# An antibody Fv against Thalassospira acetolactate synthase

The starting design is an antibody Fv that sits against strands, loops and a helix of acetolactate synthase from Thalassospira.

Target sequence: MTDHAFAASTQDAHTPKSVYCFSVHAAAEPDVMPRVLELFAKRNLVPASWHSIVADGLRGYEELQIDIQVQQLETKVAEHIARCLRQIIHVNTVLTSEKGYSNSALSA

Starting design: VH: EVQLVQSGAEVKKPGSSVKVSCKASGYTFNKYRLSWVRQAPGQGLEWMGEILIADGKAYYAQKFQGRVTITADESTSTAYMELSSLRSEDTAVYYCARTMYKWPTFAYWGQGTLVTVSS VL: NFMLTQPHSVSESPGKTVTISCTRSSGDTGIYDVQWYQQRPGSAPTTVIYRNDKRMSGVPDRFSGSIDSSSNSASLTISGLKTEDEADYYCQSVDFPDLNLVFGGGTKLTVL

The predicted pose of the binder on its target:
Amino acid sequence: MTDHAFAASTQDAHTPKSVYCFSVHAAAEPDVMPRVLELFAKRNLVPASWHSIVADGLRGYEELQIDIQVQQLETKVAEHIARCLRQIIHVNTVLTSEKGYSNSALSA
Amino acid sequence: EVQLVQSGAEVKKPGSSVKVSCKASGYTFNKYRLSWVRQAPGQGLEWMGEILIADGKAYYAQKFQGRVTITADESTSTAYMELSSLRSEDTAVYYCARTMYKWPTFAYWGQGTLVTVSS
Amino acid sequence: NFMLTQPHSVSESPGKTVTISCTRSSGDTGIYDVQWYQQRPGSAPTTVIYRNDKRMSGVPDRFSGSIDSSSNSASLTISGLKTEDEADYYCQSVDFPDLNLVFGGGTKLTVL
Repeated sequence: MTDHAFAASTQDAHTPKSVYCFSVHAAAEPDVMPRVLELFAKRNLVPASWHSIVADGLRGYEELQIDIQVQQLETKVAEHIARCLRQIIHVNTVLTSEKGYSNSALSA
Repeated sequence: EVQLVQSGAEVKKPGSSVKVSCKASGYTFNKYRLSWVRQAPGQGLEWMGEILIADGKAYYAQKFQGRVTITADESTSTAYMELSSLRSEDTAVYYCARTMYKWPTFAYWGQGTLVTVSS
Repeated sequence: NFMLTQPHSVSESPGKTVTISCTRSSGDTGIYDVQWYQQRPGSAPTTVIYRNDKRMSGVPDRFSGSIDSSSNSASLTISGLKTEDEADYYCQSVDFPDLNLVFGGGTKLTVL
């Protein structure tokens, strides 16, 4: 028996999974992405998606842009993650957004 | 060798305008930005604004919005800062500074231009 | 909307080490990338450190920069202090998202 799978699937009907998006804007330095990944790994979290590019940001200044989605986060946890991300050296801005439950499903 | 050479000192009356030039050499002029920073006597540094040379677009600190105009002439590799409606508190040394490539850090500075505003 | 606070002055003897602090006023965000400028009396500023800890070309390796996340501050450290290091030192960062450049108030270094 997998108590983890059972506990996840026994949450009440309509208990939403919250997908949080983190948009990280940083100086394009090689140590940024490892530090961001470590933050999620320490919390036993695997990003559901990760997309990074080096591109021109606001007013044409070069930046590293990292877009991250993480499933099944409580709002307080997502806010705490965002605060921790903002403390990472070279990180300038972290924006968060919540995706609704429109694509949520109870696993079989 | 990167150089930024500014125009000479000026004495102005309140209510007038001043236009300071900054001639750049030793690099590809439109690859970088130029910023203007001023320093009142005995005071610290104050950012005024910048110009993205390639696009001809200037951006200004809120304090100076409406009074400062920053322009550039690619044919002469020269940037200009014009400050209007001068007051005595505008007495300062005005510096141009070139940023690093696509990063808002000043890599090189001009020698400064003293502007004195007095009756 | 943040401020960078520096001590007004510091002094130290030749050959010693001095550290100049630069503290960001925001409570919830860490100190961002910090630049350091040196201004000798009567001269234009010159850049010594950029992006926290990178030295400009030609700057002696006795100049170093660092970040202390726990105190939300940056530091400029000058070891082997020389009389020619007597100058005003300014830290600078950027106020995102408006991209206003923010300077600290400056620190006068006296070499006694």

All structures and effects on binding here are computed, not measured. Binder residues carry H: (heavy) or L: (light), target residues have no prefix, and numbering is sequential along each chain.

The heavy chain gathers around Arg59 and Tyr61, with CDR-H3 also reaching Ala27, Asp56 and Glu62. The light chain meets Glu29, Leu58, Arg59, Gln87, His90 and Asn92. Each mutant is made from, and compared with, the template, meaning the best design so far.

## CDR-H3 and the light-chain loops

Problem: How does H:Pro104Tyr stack up against the template on predicted binding?

Solution: Behind it. The CDR-H3 proline rests against Tyr61. The mutant cannot be placed reliably, so its contacts offer no explanation.

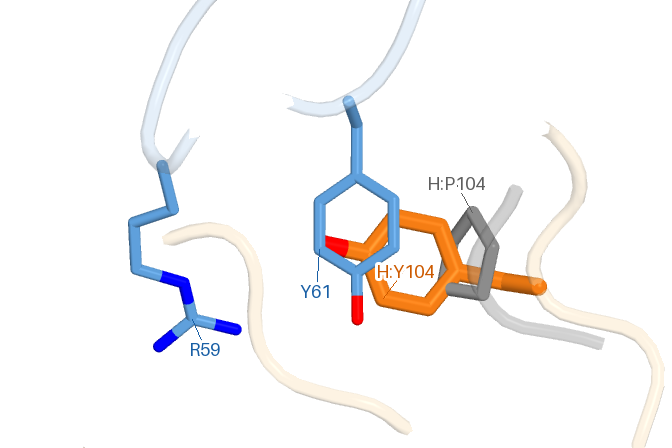
H:Pro104Tyr is overlaid on the template's pose, with the old side chain gray, the new one orange, and target Arg59 and Tyr61 blue. Here and below, any dashes link polar atoms that lie close in one sampled model; the text counts only contacts that most of the models share.

Problem: What does L:Tyr32Lys do to predicted affinity?

Solution: It raises it, and this mutant becomes the template. The CDR-L1 tyrosine lies against Asn92, whereas lysine touches Val91 and hydrogen-bonds to the backbones of Arg86 and Val91. Its flexible, positive tip probably suits the carbonyl oxygens there.

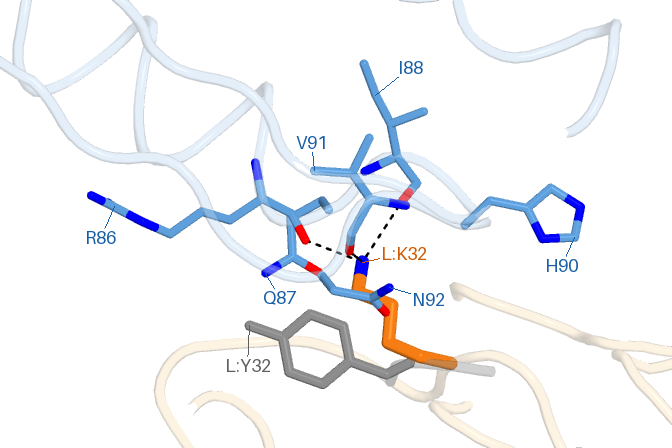
L:Tyr32Lys is shown with Arg86, Val91 and Asn92.

Problem: Would L:Asp28Gln with L:Arg51Asn make predicted binding weaker, stronger or equivalent?

Solution: Much weaker. In CDR-L1, position 28 gives up faint contact with Arg86 and Gln87. In CDR-L2, position 51 trades its Glu29 salt bridge for a hydrogen bond. Elsewhere, H:Arg33 loses its hydrogen bond to Tyr61, and H:Lys102 its bonds to Asp56 and Glu62. Neither mutation can be blamed alone.

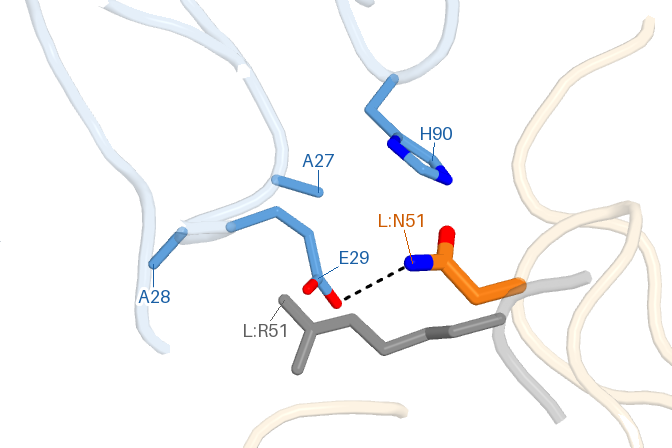
L:Arg51Asn is shown with Glu29 and His90.

Problem: Where does H:Lys102Val stand against the template in modelled binding?

Solution: Far behind. This CDR-H3 lysine forms a salt bridge with Asp56 and lies along Glu62, bonding backbone to backbone. Valine yields no dependable pose, plausibly because it lacks both charge and reach.

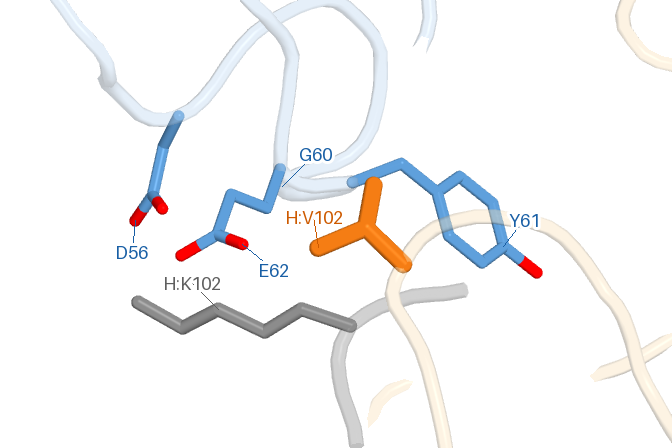
H:Lys102Val is overlaid on the template's pose beside Asp56 and Glu62.

## Around Arg59, Tyr61 and Arg86

Problem: What do H:Tyr59Leu and L:Thr29Val together do to expected affinity?

Solution: They lower it. Leucine in CDR-H2 keeps tyrosine's contact with Arg59, while CDR-L1 position 29 goes from resting on Arg86 to grazing Gln87. A backbone hydrogen bond to Arg59 appears at H:Lys57 and disappears at L:Leu99, and H:Arg33 loses its bond to Tyr61. The two mutations' effects cannot be separated.

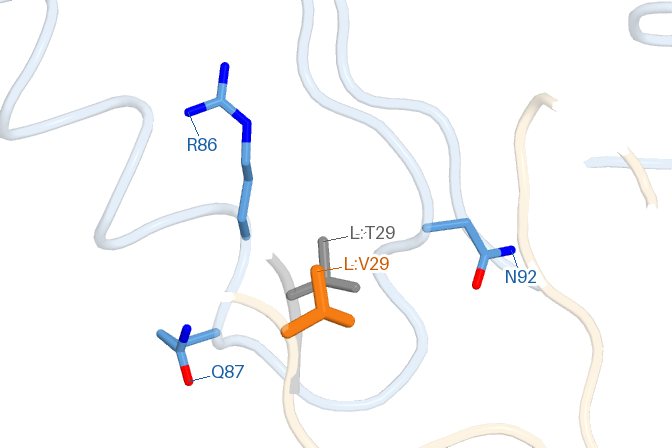
L:Thr29Val is shown with Arg86, Gln87 and Asn92.

Problem: Might H:Lys102Leu alter the predicted strength of binding?

Solution: Yes, it is much weaker. No trustworthy pose emerges to replace lysine's contacts with Asp56 and Glu62. Leucine is longer than valine, so extra hydrocarbon apparently cannot stand in for charge beside these acidic residues.

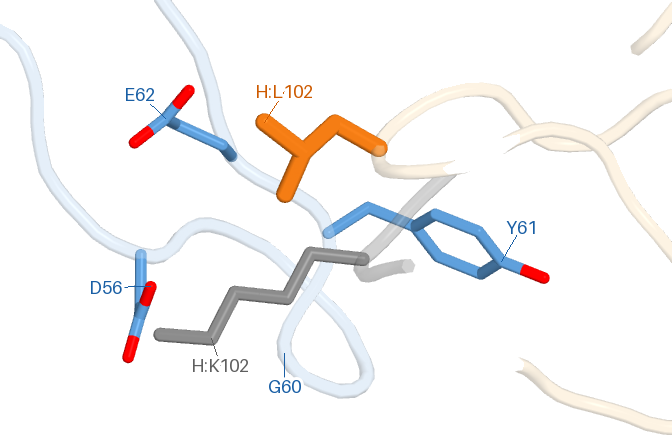
H:Lys102Leu is shown with Asp56 and Glu62.

Problem: How does H:Arg33Asn with L:Arg51Met compare with the template on predicted binding?

Solution: Far ahead, and both mutations enter the template. Asparagine in CDR-H1 preserves arginine's hydrogen bonds to Tyr61 and the Arg59 backbone, and its packing against Tyr61. Methionine touches Glu29 without the salt bridge. H:Leu52 gains contact with Arg59, while L:Thr29 eases off Arg86. Removing a positive charge near Arg59 may help, though this pair alone cannot assign credit.

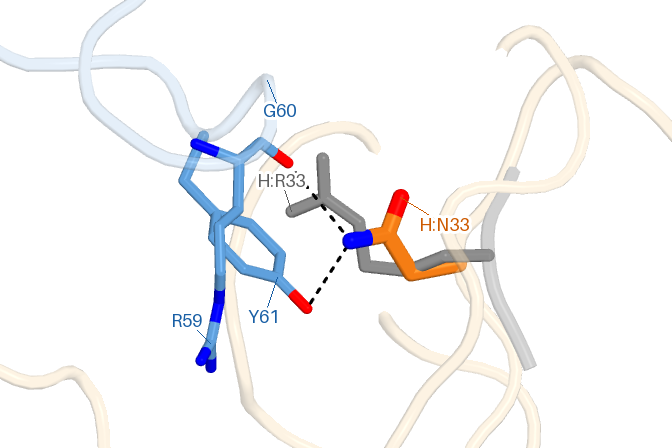
H:Arg33Asn is shown with Arg59, Gly60 and Tyr61.

Problem: What do L:Thr29His and L:Phe96Arg do to computed affinity?

Solution: They lower it sharply. In the template, threonine skims Arg86 and Gln87, and the CDR-L3 phenylalanine lies against Asn92. The mutant's placement is uncertain. Losing the aromatic packing or crowding position 29 could each be responsible.

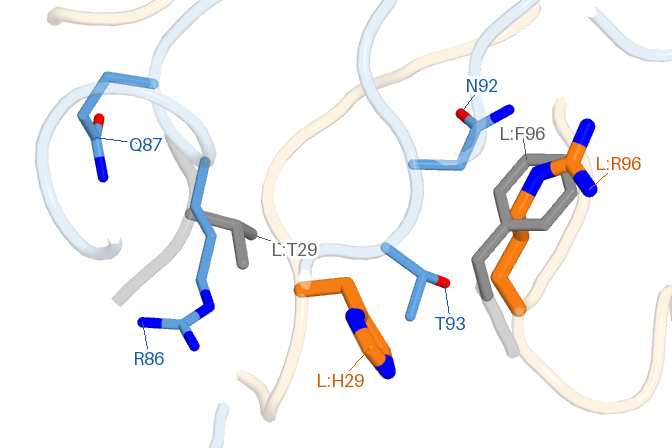
L:Thr29His and L:Phe96Arg are shown with Arg86, Gln87, Asn92 and Thr93.

Problem: On the present template, would H:Pro104Tyr leave predicted binding weaker, stronger or equivalent?

Solution: About equivalent, and the template keeps proline. Tyrosine meets Tyr61 as proline does, while L:Ser69 gains contact with Ile89 and L:Leu99 loses contact with Tyr61. The cost of this mutation seems to depend on the surrounding sequence.

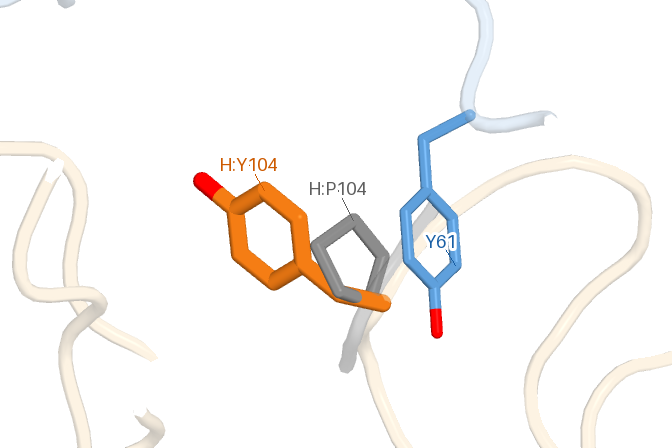
H:Pro104Tyr is shown with Tyr61.

Problem: How does H:Asn33Ile stack up against the template on modelled binding?

Solution: Far behind it. Isoleucine still touches Tyr61, but its side chain cannot hydrogen-bond to Tyr61 or the Arg59 backbone. Packing also lapses between H:Leu52 and Arg59, and between H:Lys102 and Asp56. Position 33 appears to need a polar group.

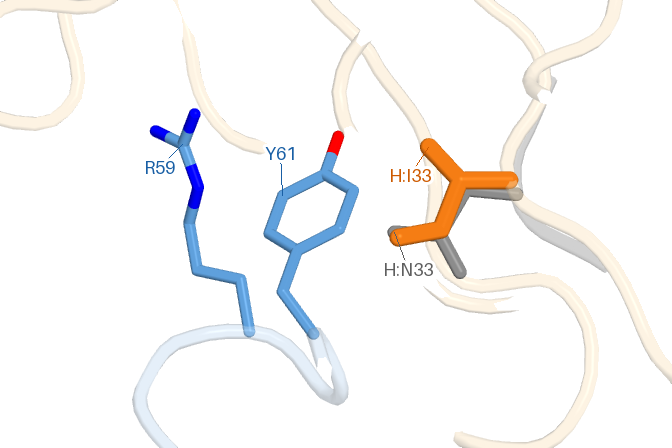
H:Asn33Ile is shown with Arg59 and Tyr61.

## The light chain facing Glu29 and the helix

Problem: What does L:Thr29Val with L:Pro97Ile do to predicted affinity?

Solution: It lowers it greatly. Valine brushes Arg86 and Gln87 as threonine does. In CDR-L3, isoleucine just reaches Thr93, where proline has no lasting target contact. These contacts do not explain the drop, though proline might help shape the loop.

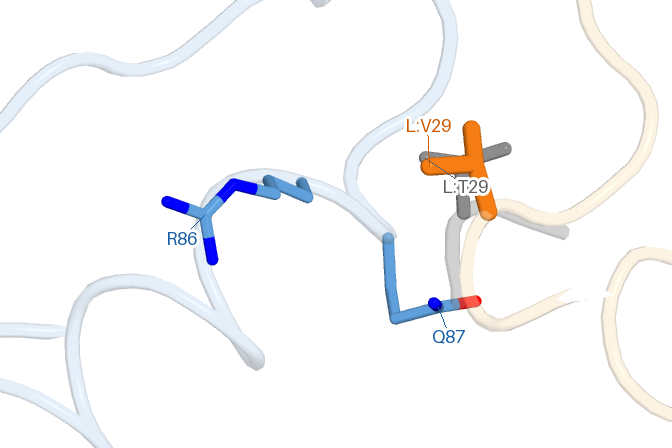
L:Thr29Val is shown with Arg86 and Gln87.

Problem: Might L:Met51Arg alter the predicted strength of binding?

Solution: No, it is about the same, and methionine stays. Arginine restores the Glu29 salt bridge in place of simple packing, and H:Lys102 gains contact with Tyr61. Since this reversal matters so little, the earlier paired gain most likely comes from H:Arg33Asn.

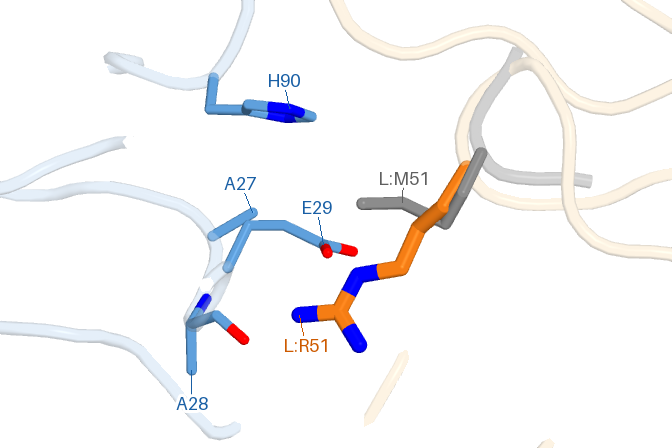
L:Met51Arg is shown with Glu29 and His90.

Problem: Where does L:Asp28Arg stand against the template on expected binding?

Solution: Far behind. The backbone hydrogen bond to Gln87 survives, but arginine brings a positive charge close to Arg86, and L:Lys32 loses a hydrogen bond to the Ile88 backbone. Repulsion is a likely cause.

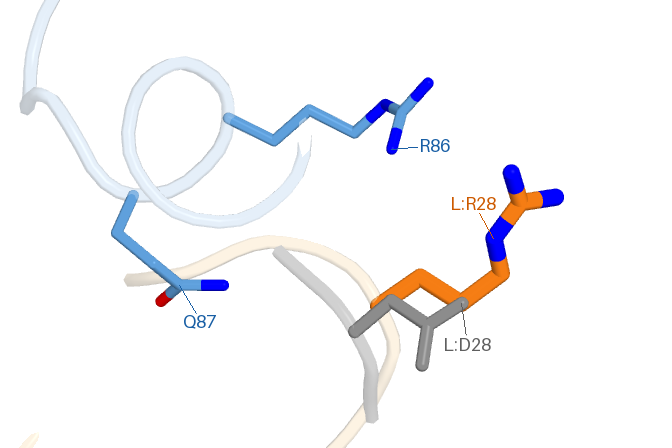
L:Asp28Arg is shown with Arg86 and Gln87.

## The target's strands and adjoining loops

Problem: What does H:Lys102Gln do to computed affinity?

Solution: It lowers it. Glutamine gives up the bonds to Asp56 and Glu62, only grazing Tyr61 and Glu62, and H:Trp103 leaves Ala27. New hydrogen bonds from H:Thr99 to Tyr61 and between the H:Tyr101 and Glu62 backbones may soften the loss. Even so, polarity without charge seems insufficient.

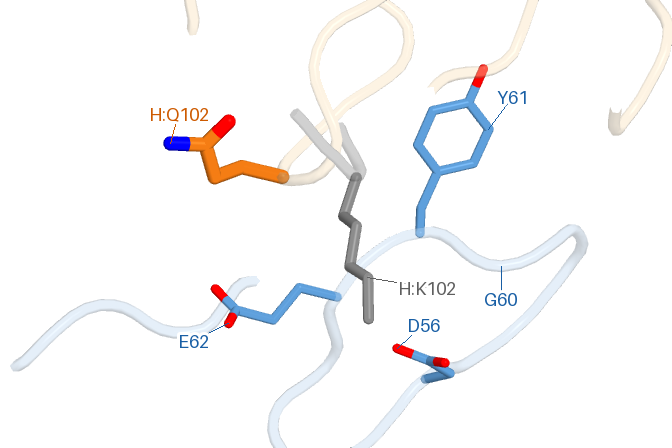
H:Lys102Gln is shown with Asp56, Tyr61 and Glu62.

Problem: Would H:Tyr59Phe with L:Lys54Ile make modelled binding weaker, stronger or equivalent?

Solution: Much weaker. Phenylalanine lies against Arg59 as tyrosine does, but isoleucine in CDR-L2 forfeits lysine's Glu29 salt bridge and finds no steady partner. L:Asp33 also stops packing against His90. The lost bridge is the likelier cause, although neither mutation is tested alone.

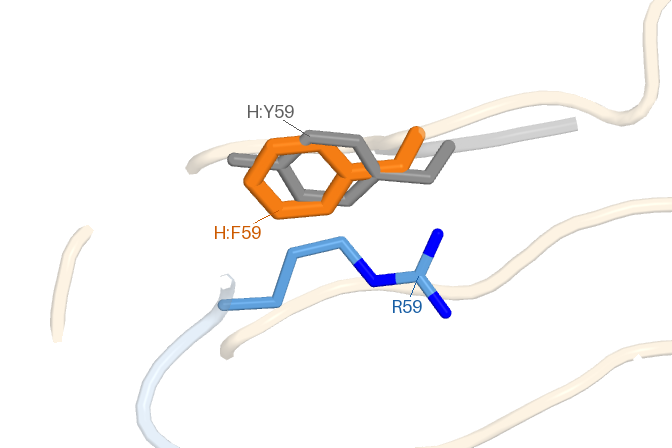
H:Tyr59Phe is shown with Arg59.

Problem: How does H:Trp103Leu stack up against the template on predicted binding?

Solution: Ahead of it, and leucine is carried forward. The CDR-H3 tryptophan rests on Ala27, whereas leucine only brushes Tyr61. The contacts do not account for the gain, but a smaller side chain may let the loop settle more easily.

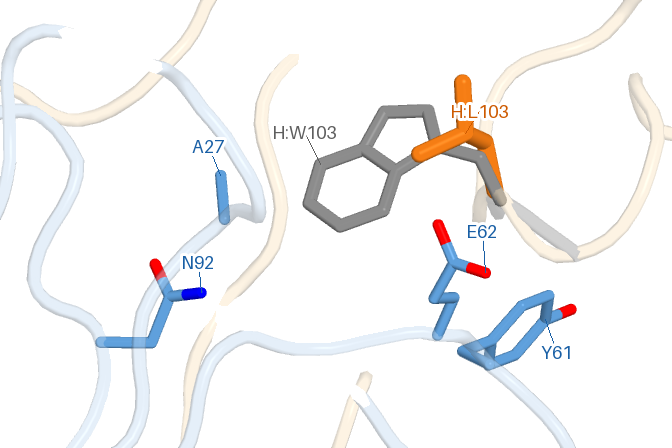
H:Trp103Leu is shown with Ala27 and Tyr61.

## The whole interface

The best design overall carries H:Arg33Asn, H:Trp103Leu, L:Tyr32Lys and L:Arg51Met. It is predicted to bind far better than the start, and its interface is modelled with confidence.

Final design: VH: EVQLVQSGAEVKKPGSSVKVSCKASGYTFNKYNLSWVRQAPGQGLEWMGEILIADGKAYYAQKFQGRVTITADESTSTAYMELSSLRSEDTAVYYCARTMYKLPTFAYWGQGTLVTVSS VL: NFMLTQPHSVSESPGKTVTISCTRSSGDTGIKDVQWYQQRPGSAPTTVIYMNDKRMSGVPDRFSGSIDSSSNSASLTISGLKTEDEADYYCQSVDFPDLNLVFGGGTKLTVL

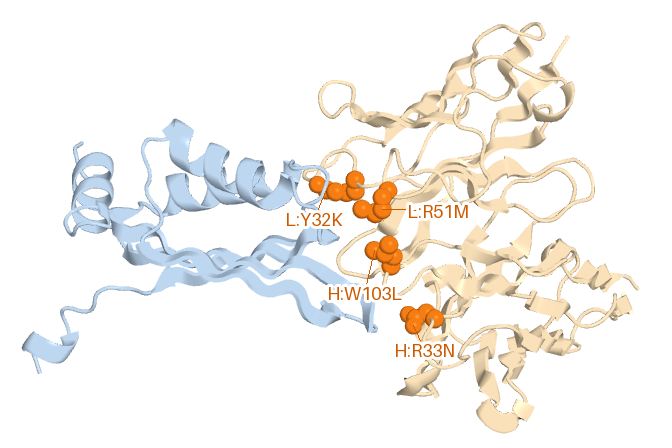
The final complex shows the target in pale blue and the binder in pale orange, with side chains that differ from the start as orange spheres.

Around Arg59 and Tyr61, the predictions favor a compact, neutral hydrogen-bonding residue, H:Asn33. It works alongside the H:Glu50 salt bridge and packing from H:Leu52, H:Tyr59, H:Pro104 and L:Leu99. They also favor two long, positive side chains: H:Lys102 facing Asp56, and L:Lys32 facing the backbones of Arg86, Ile88 and Val91.

Leucine is preferred to tryptophan at H:103, while L:51 accepts methionine or arginine. L:Lys54 against Glu29 and L:Phe96 against Asn92 look worth keeping, as do L:Thr29 and L:Pro97, although that evidence comes only from paired mutations. The predictions argue against an uncharged residue at H:102, a purely hydrophobic one at H:33, and a positive one at L:28 beside Arg86.